# Mutating a minibinder against an HU domain-containing protein

The target was an HU domain-containing protein from Eubacteriales.

Target sequence: MKKEQSVENIGKRVGMQEIFTKIEKQSGYHSSELAGIWELMKQEMINCFQAGKSVDFGEDFGCMKTSLFIPADKFRTKKCTRLQVRFKAGFKLKKLLEIE

Starting binder: MSKKKLKSLDDFLNAFKNSLEDYVRSKSGDKDITVDATLEEDDDDGTFEITMDIESKPVDPDLVAEAFFFFFLKYLS

Co-folded model of the target and the binder:
Amino acid sequence: MKKEQSVENIGKRVGMQEIFTKIEKQSGYHSSELAGIWELMKQEMINCFQAGKSVDFGEDFGCMKTSLFIPADKFRTKKCTRLQVRFKAGFKLKKLLEIE
Amino acid sequence: MSKKKLKSLDDFLNAFKNSLEDYVRSKSGDKDITVDATLEEDDDDGTFEITMDIESKPVDPDLVAEAFFFFFLKYLS
């Protein structure tokens, strides 16, 4: 009856293979098919990010955008490229995170 | 600023930052990768926005997207 790992497991890594295995048990899709679909989805998301577009995962989750830039702050940073990720959480996700 | 509200958001932001940093370091093999994270609330629609700056030589954006999904799936599952 111990099912208290979800929130307390912040910082613990879950691999995509484990996720695919759970979905396979619930749906009957083979995990290899799910892996292939995931790679295609990543490719399209990367294309969107490289074009400066946002990826909307639905109002229950949120919207993500990435960009590359070189910081102008020459006091601290050596001129290295930085990846900026912006994620705007949807309404339902905020409630699931119990943020007031 | 509400202490409970800020603590809850700070806890989430720090956990997410550390998880993303560990994941990207593990996948790239670059221990010098750092992640700076900030959070802004949008009072108009009750949402919030996280901005993460990853300081490294080229980090593959699909690694970041993958890590982002894994963190949320783990956190919410």

Nothing was measured here; every structure and every effect on binding was a computed prediction.

## Mutant 1

The binder received threonine in place of Ile50, in its second strand, and tryptophan in place of Asp62, in its second helix. The starting design, as the current lead, had no reliable docking position, so neither residue had known partners. After these mutations, predicted binding was looser. The mutant was just as hard to place, leaving no contacts to explain why.

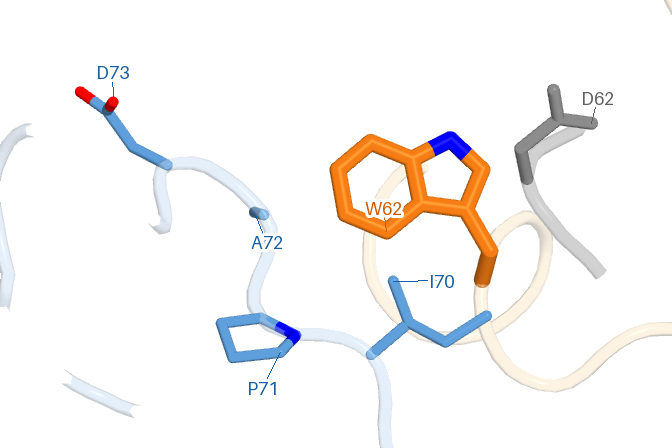
Tryptophan in place of Asp62 near target Ile70, Pro71 and Asp73, with the old side chain gray, the new one orange and the target's residues blue. These views use one predicted model apiece and draw its polar contacts as dashes; the discussion ignores those that don't recur across predictions.

## Mutant 2

Glutamine went in place of Glu66 and tryptophan in place of Phe72, both second-helix residues without assignable contacts. The computed outcome was no real change in binding. Removing a charge and enlarging a ring left the docking unresolved, and the starting design stayed.

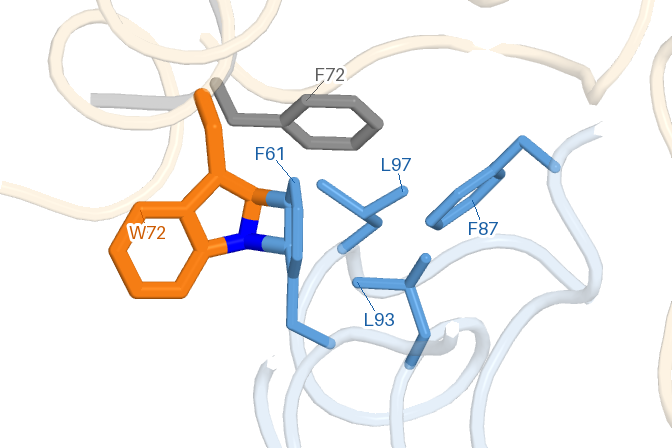
Tryptophan in place of Phe72, with target Phe61, Phe87, Leu93 and Leu97.

## Mutant 3

The sole mutation was asparagine in place of Lys74, late in the second helix and without a known partner. Binding was computed to be essentially unaltered. This shorter, neutral side chain did not settle the binder on the target and was not kept.

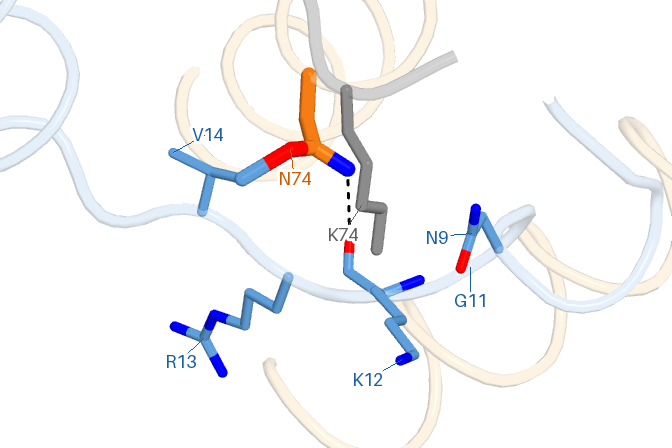
Asparagine in place of Lys74, with target Lys12, Arg13 and Val14.

## Mutant 4

Tyrosine was put in place of Glu49 in the second strand, and arginine in place of Pro61 in the second helix; neither original had defined contacts. The predicted verdict was a loss. Both mutations shifted the charge toward positive, perhaps unwelcome on a lysine-rich target, but no dependable geometry supported that idea.

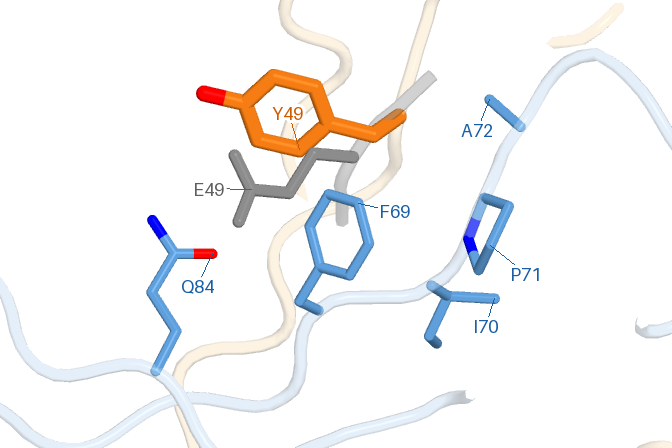
Tyrosine in place of Glu49, with target Phe69, Ile70 and Gln84.

## Mutant 5

This mutant had glutamate in place of the binder's Asp53 and glutamine in place of Phe68, whose partners were likewise unknown. Its engagement with the target was expected to be impaired. It too lacked a trustworthy orientation, so the longer acid and the lost ring could not be judged from contacts.

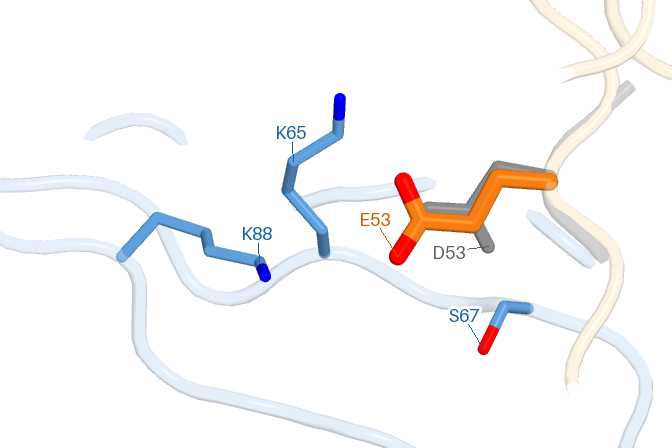
Glutamate in place of Asp53, with target Lys65, Ser67 and Lys88.

## Mutant 6

Methionine in place of Phe48, in the second strand, accompanied asparagine in place of Phe68, in the second helix. Neither ring had an established contact. When these entered the current lead, modelled binding declined. Docking stayed uncertain, though both losing mutants with a polar residue at 68 hinted that hydrophobic bulk mattered there.

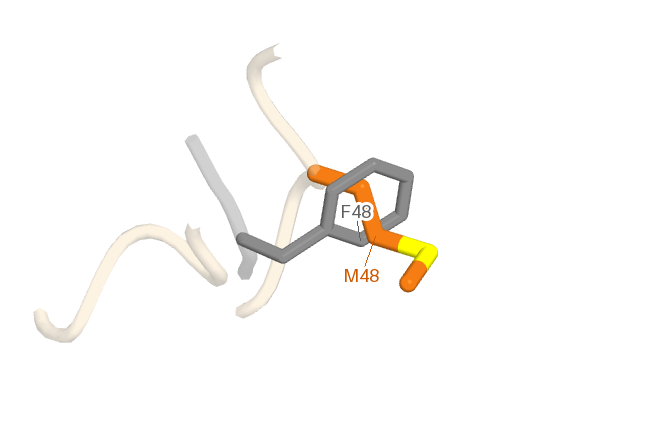
Methionine in place of Phe48, with no target residue near enough to draw.

## Mutant 7

Glutamine in place of Pro61 was combined with asparagine in place of Lys74, at opposite ends of the second helix, where no contacts had been defined. After this pair, the binder was predicted to bind tighter, and the mutant became the current lead.

An interface could now be read. Gln61 hydrogen-bonded to the target's Thr66 and rested on its Leu83. Asn74 lay against target Lys12, Arg13 and Val14, hydrogen-bonding to the Val14 backbone. A neutral amide plausibly suited that basic loop better than lysine, but it had done little alone, so the gain seemed to need Gln61, by itself or in combination.

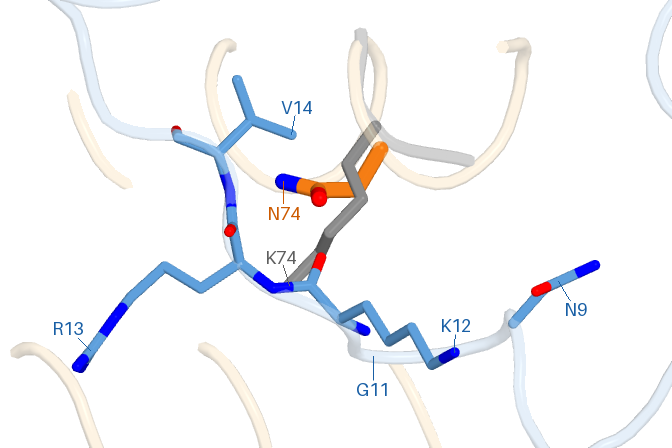
Asparagine in place of Lys74, beside target Lys12, Arg13 and Val14.

## Mutant 8

The second strand took glutamine in place of Glu49 and lysine in place of Asp53. Glu49 had lain against target Lys88, while Asp53 had formed a salt bridge with Arg82 and a hydrogen bond to Gln84. The predicted outcome was a loss of binding, and the docking became uncertain again. Stripping acids from a strand facing basic residues was the likely cause, although the glutamate in mutant 5 suggested that charge might not be everything at 53.

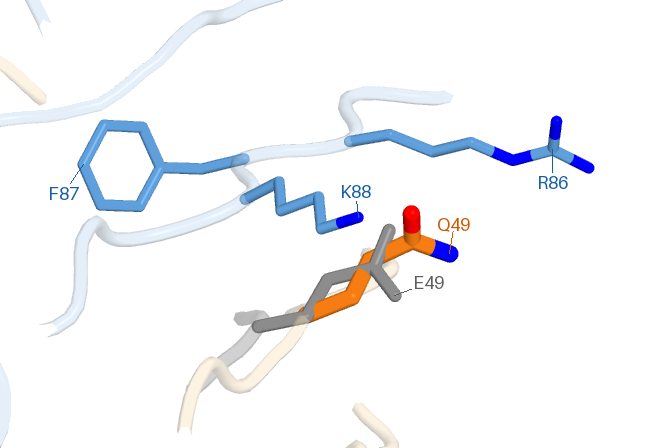
Glutamine in place of Glu49, with target Arg86, Phe87 and Lys88.

## Mutant 9

Isoleucine went in place of Leu6, which touched target Glu100 from the first helix, and arginine in place of Glu66, which paired with target Lys42. Weaker binding was computed, with no secure placement. Arginine would have turned a salt bridge into a repulsion, though a share for isoleucine could not be excluded.

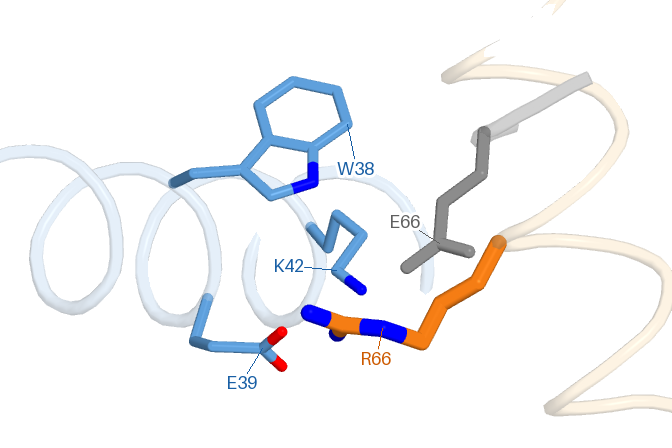
Arginine in place of Glu66, with target Trp38, Glu39 and Lys42.

## Mutant 10

The second helix received aspartate in place of Phe70 and isoleucine in place of Leu76. Phe70 had covered target Arg13, Val14 and Gly15; Leu76 had only grazed Leu93 and Leu97. The prediction came out as a loss, and the binder no longer docked convincingly. Replacing a broad nonpolar contact with a small charged group seemed the likelier culprit, but the mutations were not separated.

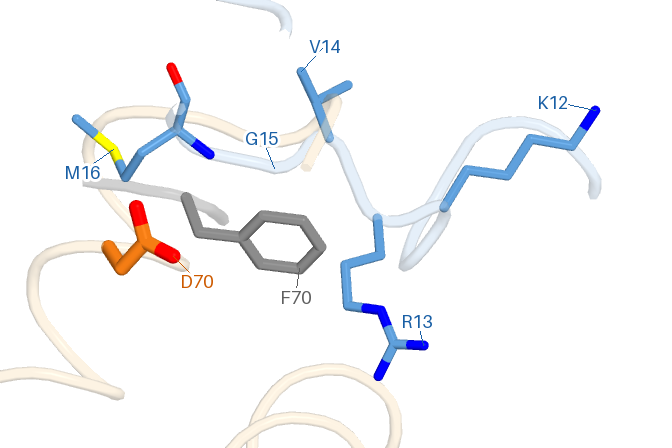
Aspartate in place of Phe70, with target Arg13, Val14 and Gly15.

## Mutant 11

Arginine was introduced alone in place of Glu49, the strand residue lying against target Lys88. The binder's engagement was predicted to suffer, and its position became unclear. Arginine probably repelled the lysine. Tyrosine, glutamine and arginine had now all appeared here in losing mutants, consistent with a preference for an acid.

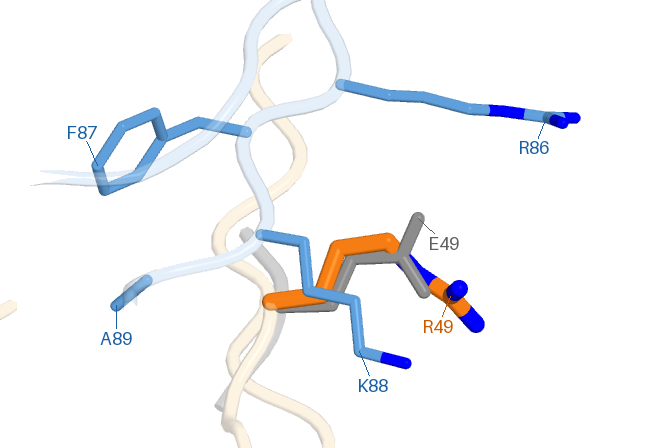
Arginine in place of Glu49, with target Arg86, Phe87 and Lys88.

## Mutant 12

Lysine in place of Leu6 came with asparagine in place of Asp45. Leu6 had contacted target Glu100, and Asp45, in a loop, had brushed Lys88 and Phe91. With these in the current lead, modelled binding held steady. Lys6 found no lasting partner, Asn45 merely skimmed Phe91, and the binder's Phe69 picked up target Met64. Both mutated sites appeared peripheral, and neither mutation was retained.

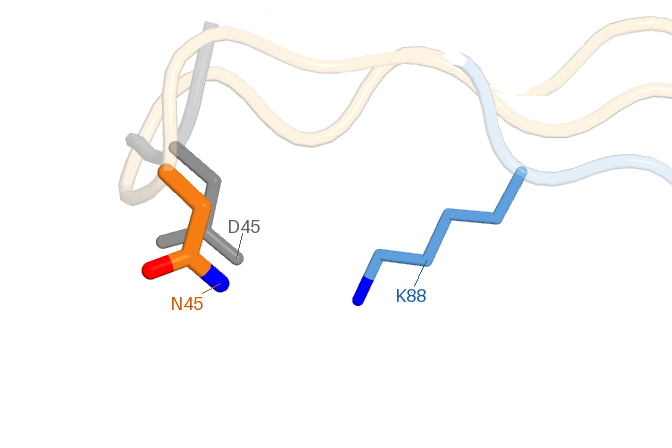
Asparagine in place of Asp45, with target Lys88.

## Mutant 13

Aspartate was put in place of Gly46, which had scarcely reached target Phe91 and Lys94, and tyrosine in place of Leu73, which sat on Ile19. After these mutations, tighter binding was expected, and both passed into the current lead. Asp46 formed a salt bridge with Lys94 from the second strand, while Tyr73 spanned Val14 as well as Ile19. The added charge pair, the wider hydrophobic cover or both could have been responsible.

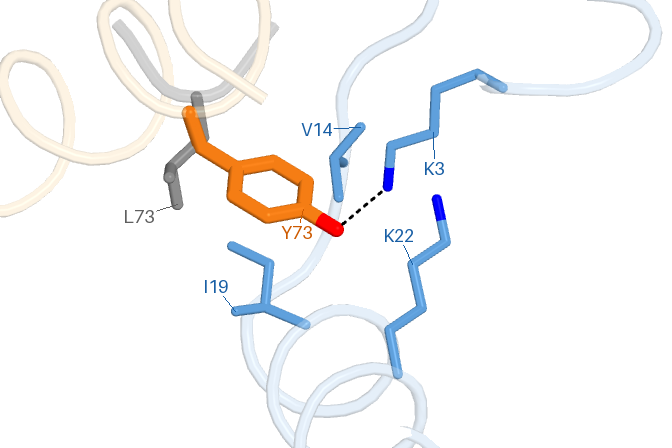
Tyrosine in place of Leu73, with target Val14, Ile19 and Lys22.

## Mutant 14

This mutant carried leucine in place of Met52 and proline in place of Gln61. Met52 had made a backbone hydrogen bond with target Val85; Gln61 by now only lightly touched its neighbors, including target Ile46, Thr66 and Leu83. The computed outcome was a large loss of binding, without a credible docking position. Restoring proline fitted the earlier hint that Gln61 mattered, though its faint contacts explained little, and branched leucine might also have disturbed the strand pairing.

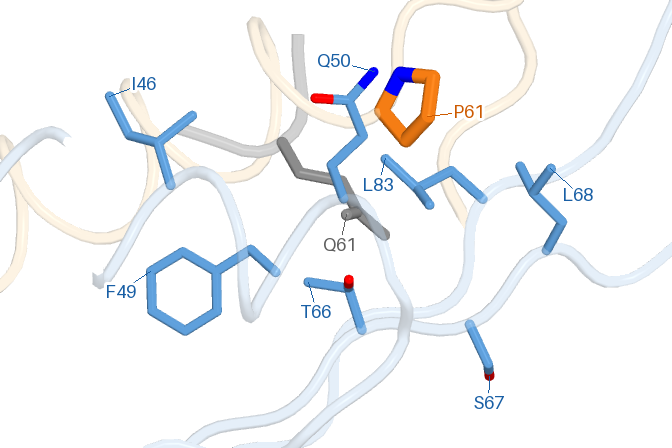
Proline in place of Gln61, with target Ile46, Phe49, Thr66 and Leu83.

## Mutant 15

The second helix took leucine in place of Ala65, which touched target Met45, and phenylalanine in place of Leu76, then resting on target Phe61 and Leu96. Much tighter binding was computed, and this became the current lead.

Leu65 reached Met45, Ile46, Phe49 and Met64, while Phe76 settled on Leu93, Leu96 and Leu97. Both larger side chains probably filled hydrophobic space better, though their shares were unknown. Elsewhere, the binder's Thr47 gained a hydrogen bond to the target's Ala89 backbone, while binder Phe68 and Phe72 lost contact with target Phe57 and Phe87, respectively.

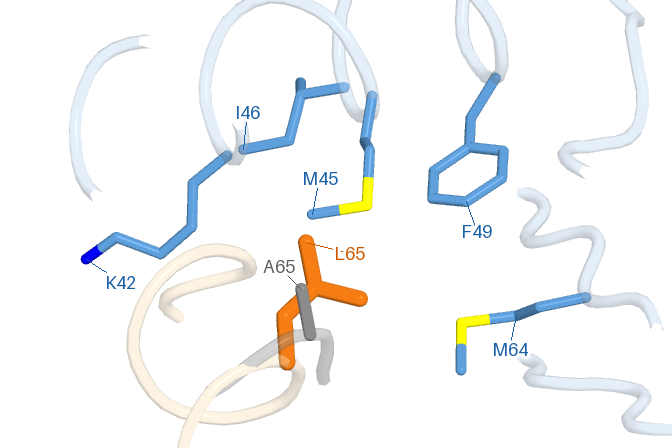
Leucine in place of Ala65, among target Met45, Ile46, Phe49 and Met64.

## Mutant 16

Leucine went in place of Lys5, which lay against target Ile99 and Glu100, and arginine in place of Met52, which met Val85 through both backbone pairing and packing. The predicted verdict was a heavy loss, and the binder could no longer be placed reliably. Both mutants replacing Met52 had fared much worse, suggesting a need for its flexible, nonpolar chain, but each had carried another mutation.

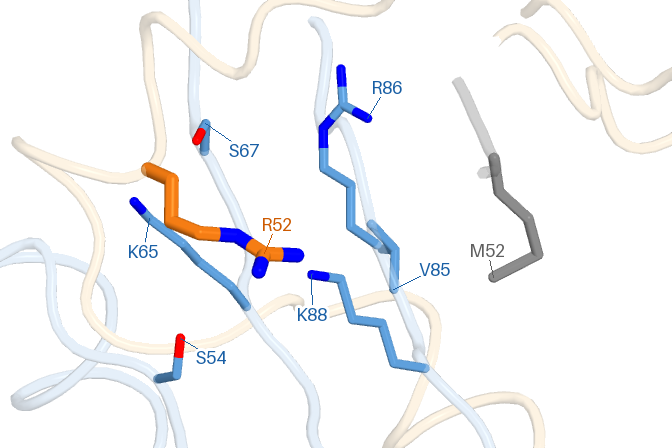
Arginine in place of Met52, with target Lys65, Val85 and Arg86.

## Mutant 17

The only mutation was leucine in place of Phe70, which by then contacted target Gly15 and Ile19. Engagement was predicted to be enhanced, and the mutation was kept. Leu70 lay on Gly15 and Met16. The binder's Phe69 moved off target Phe57 and Phe61 onto Met16, Tyr73 regained Val14, and Thr47 traded its hydrogen bond for contact with Gly90. Unlike aspartate, leucine kept the site nonpolar, and its smaller size probably let the helix seat better.

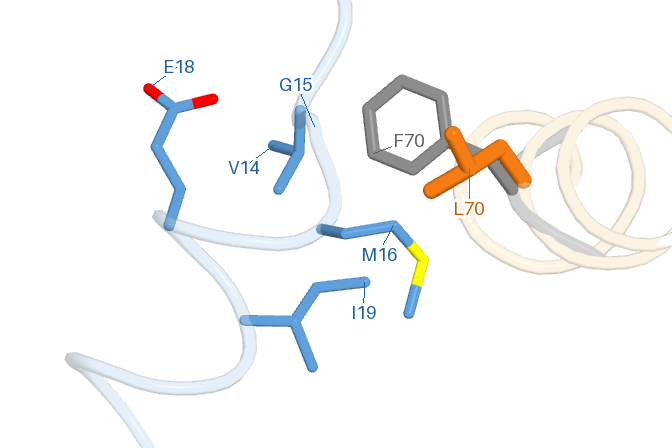
Leucine in place of Phe70, with target Gly15, Met16 and Ile19.

## What the target wants

Mutant 17 was the best design overall, with a confidently modelled interface and far better predicted binding than the start. It carried Asp46, Gln61, Leu65, Leu70, Tyr73, Asn74 and Phe76.

Final binder: MSKKKLKSLDDFLNAFKNSLEDYVRSKSGDKDITVDATLEEDDDDDTFEITMDIESKPVDQDLVLEAFFLFFYNYFS

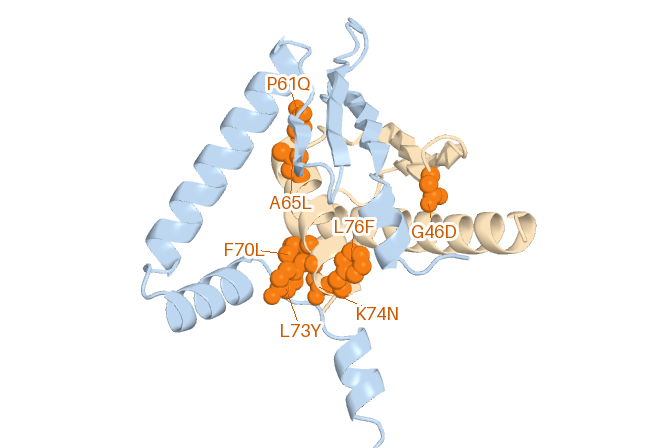
The final complex, with the target pale blue, the binder pale orange and the side chains that differ from the start as orange spheres.

The predictions favored a binder strand, residues 48 to 56, pairing its backbone with the target's Thr81 to Ala89, with methionine retained at 52. Acids suited the basic residues along it: binder Asp46 for target Lys94, Glu49 for Lys88 and Asp53 for Arg82.

On the second helix, they favored well-fitted hydrophobic side chains: Leu65 against target Met45, Ile46 and Phe49; Leu70 against Gly15 and Met16; Tyr73 against Val14 and Ile19; and Phe76 against Leu93, Leu96 and Leu97. Binder Phe68, Phe69 and Phe72 completed that face. Neutral amides at 61 and 74 hydrogen-bonded to target Thr66 and the Val14 backbone, and Glu66 paired with target Lys42.

The predictions argued most directly against a positive charge at binder position 49. On the weaker evidence of paired mutations, they also disfavored basic residues at 52, 53 and 66, proline or arginine at 61, polar residues at 68 and an acid at 70.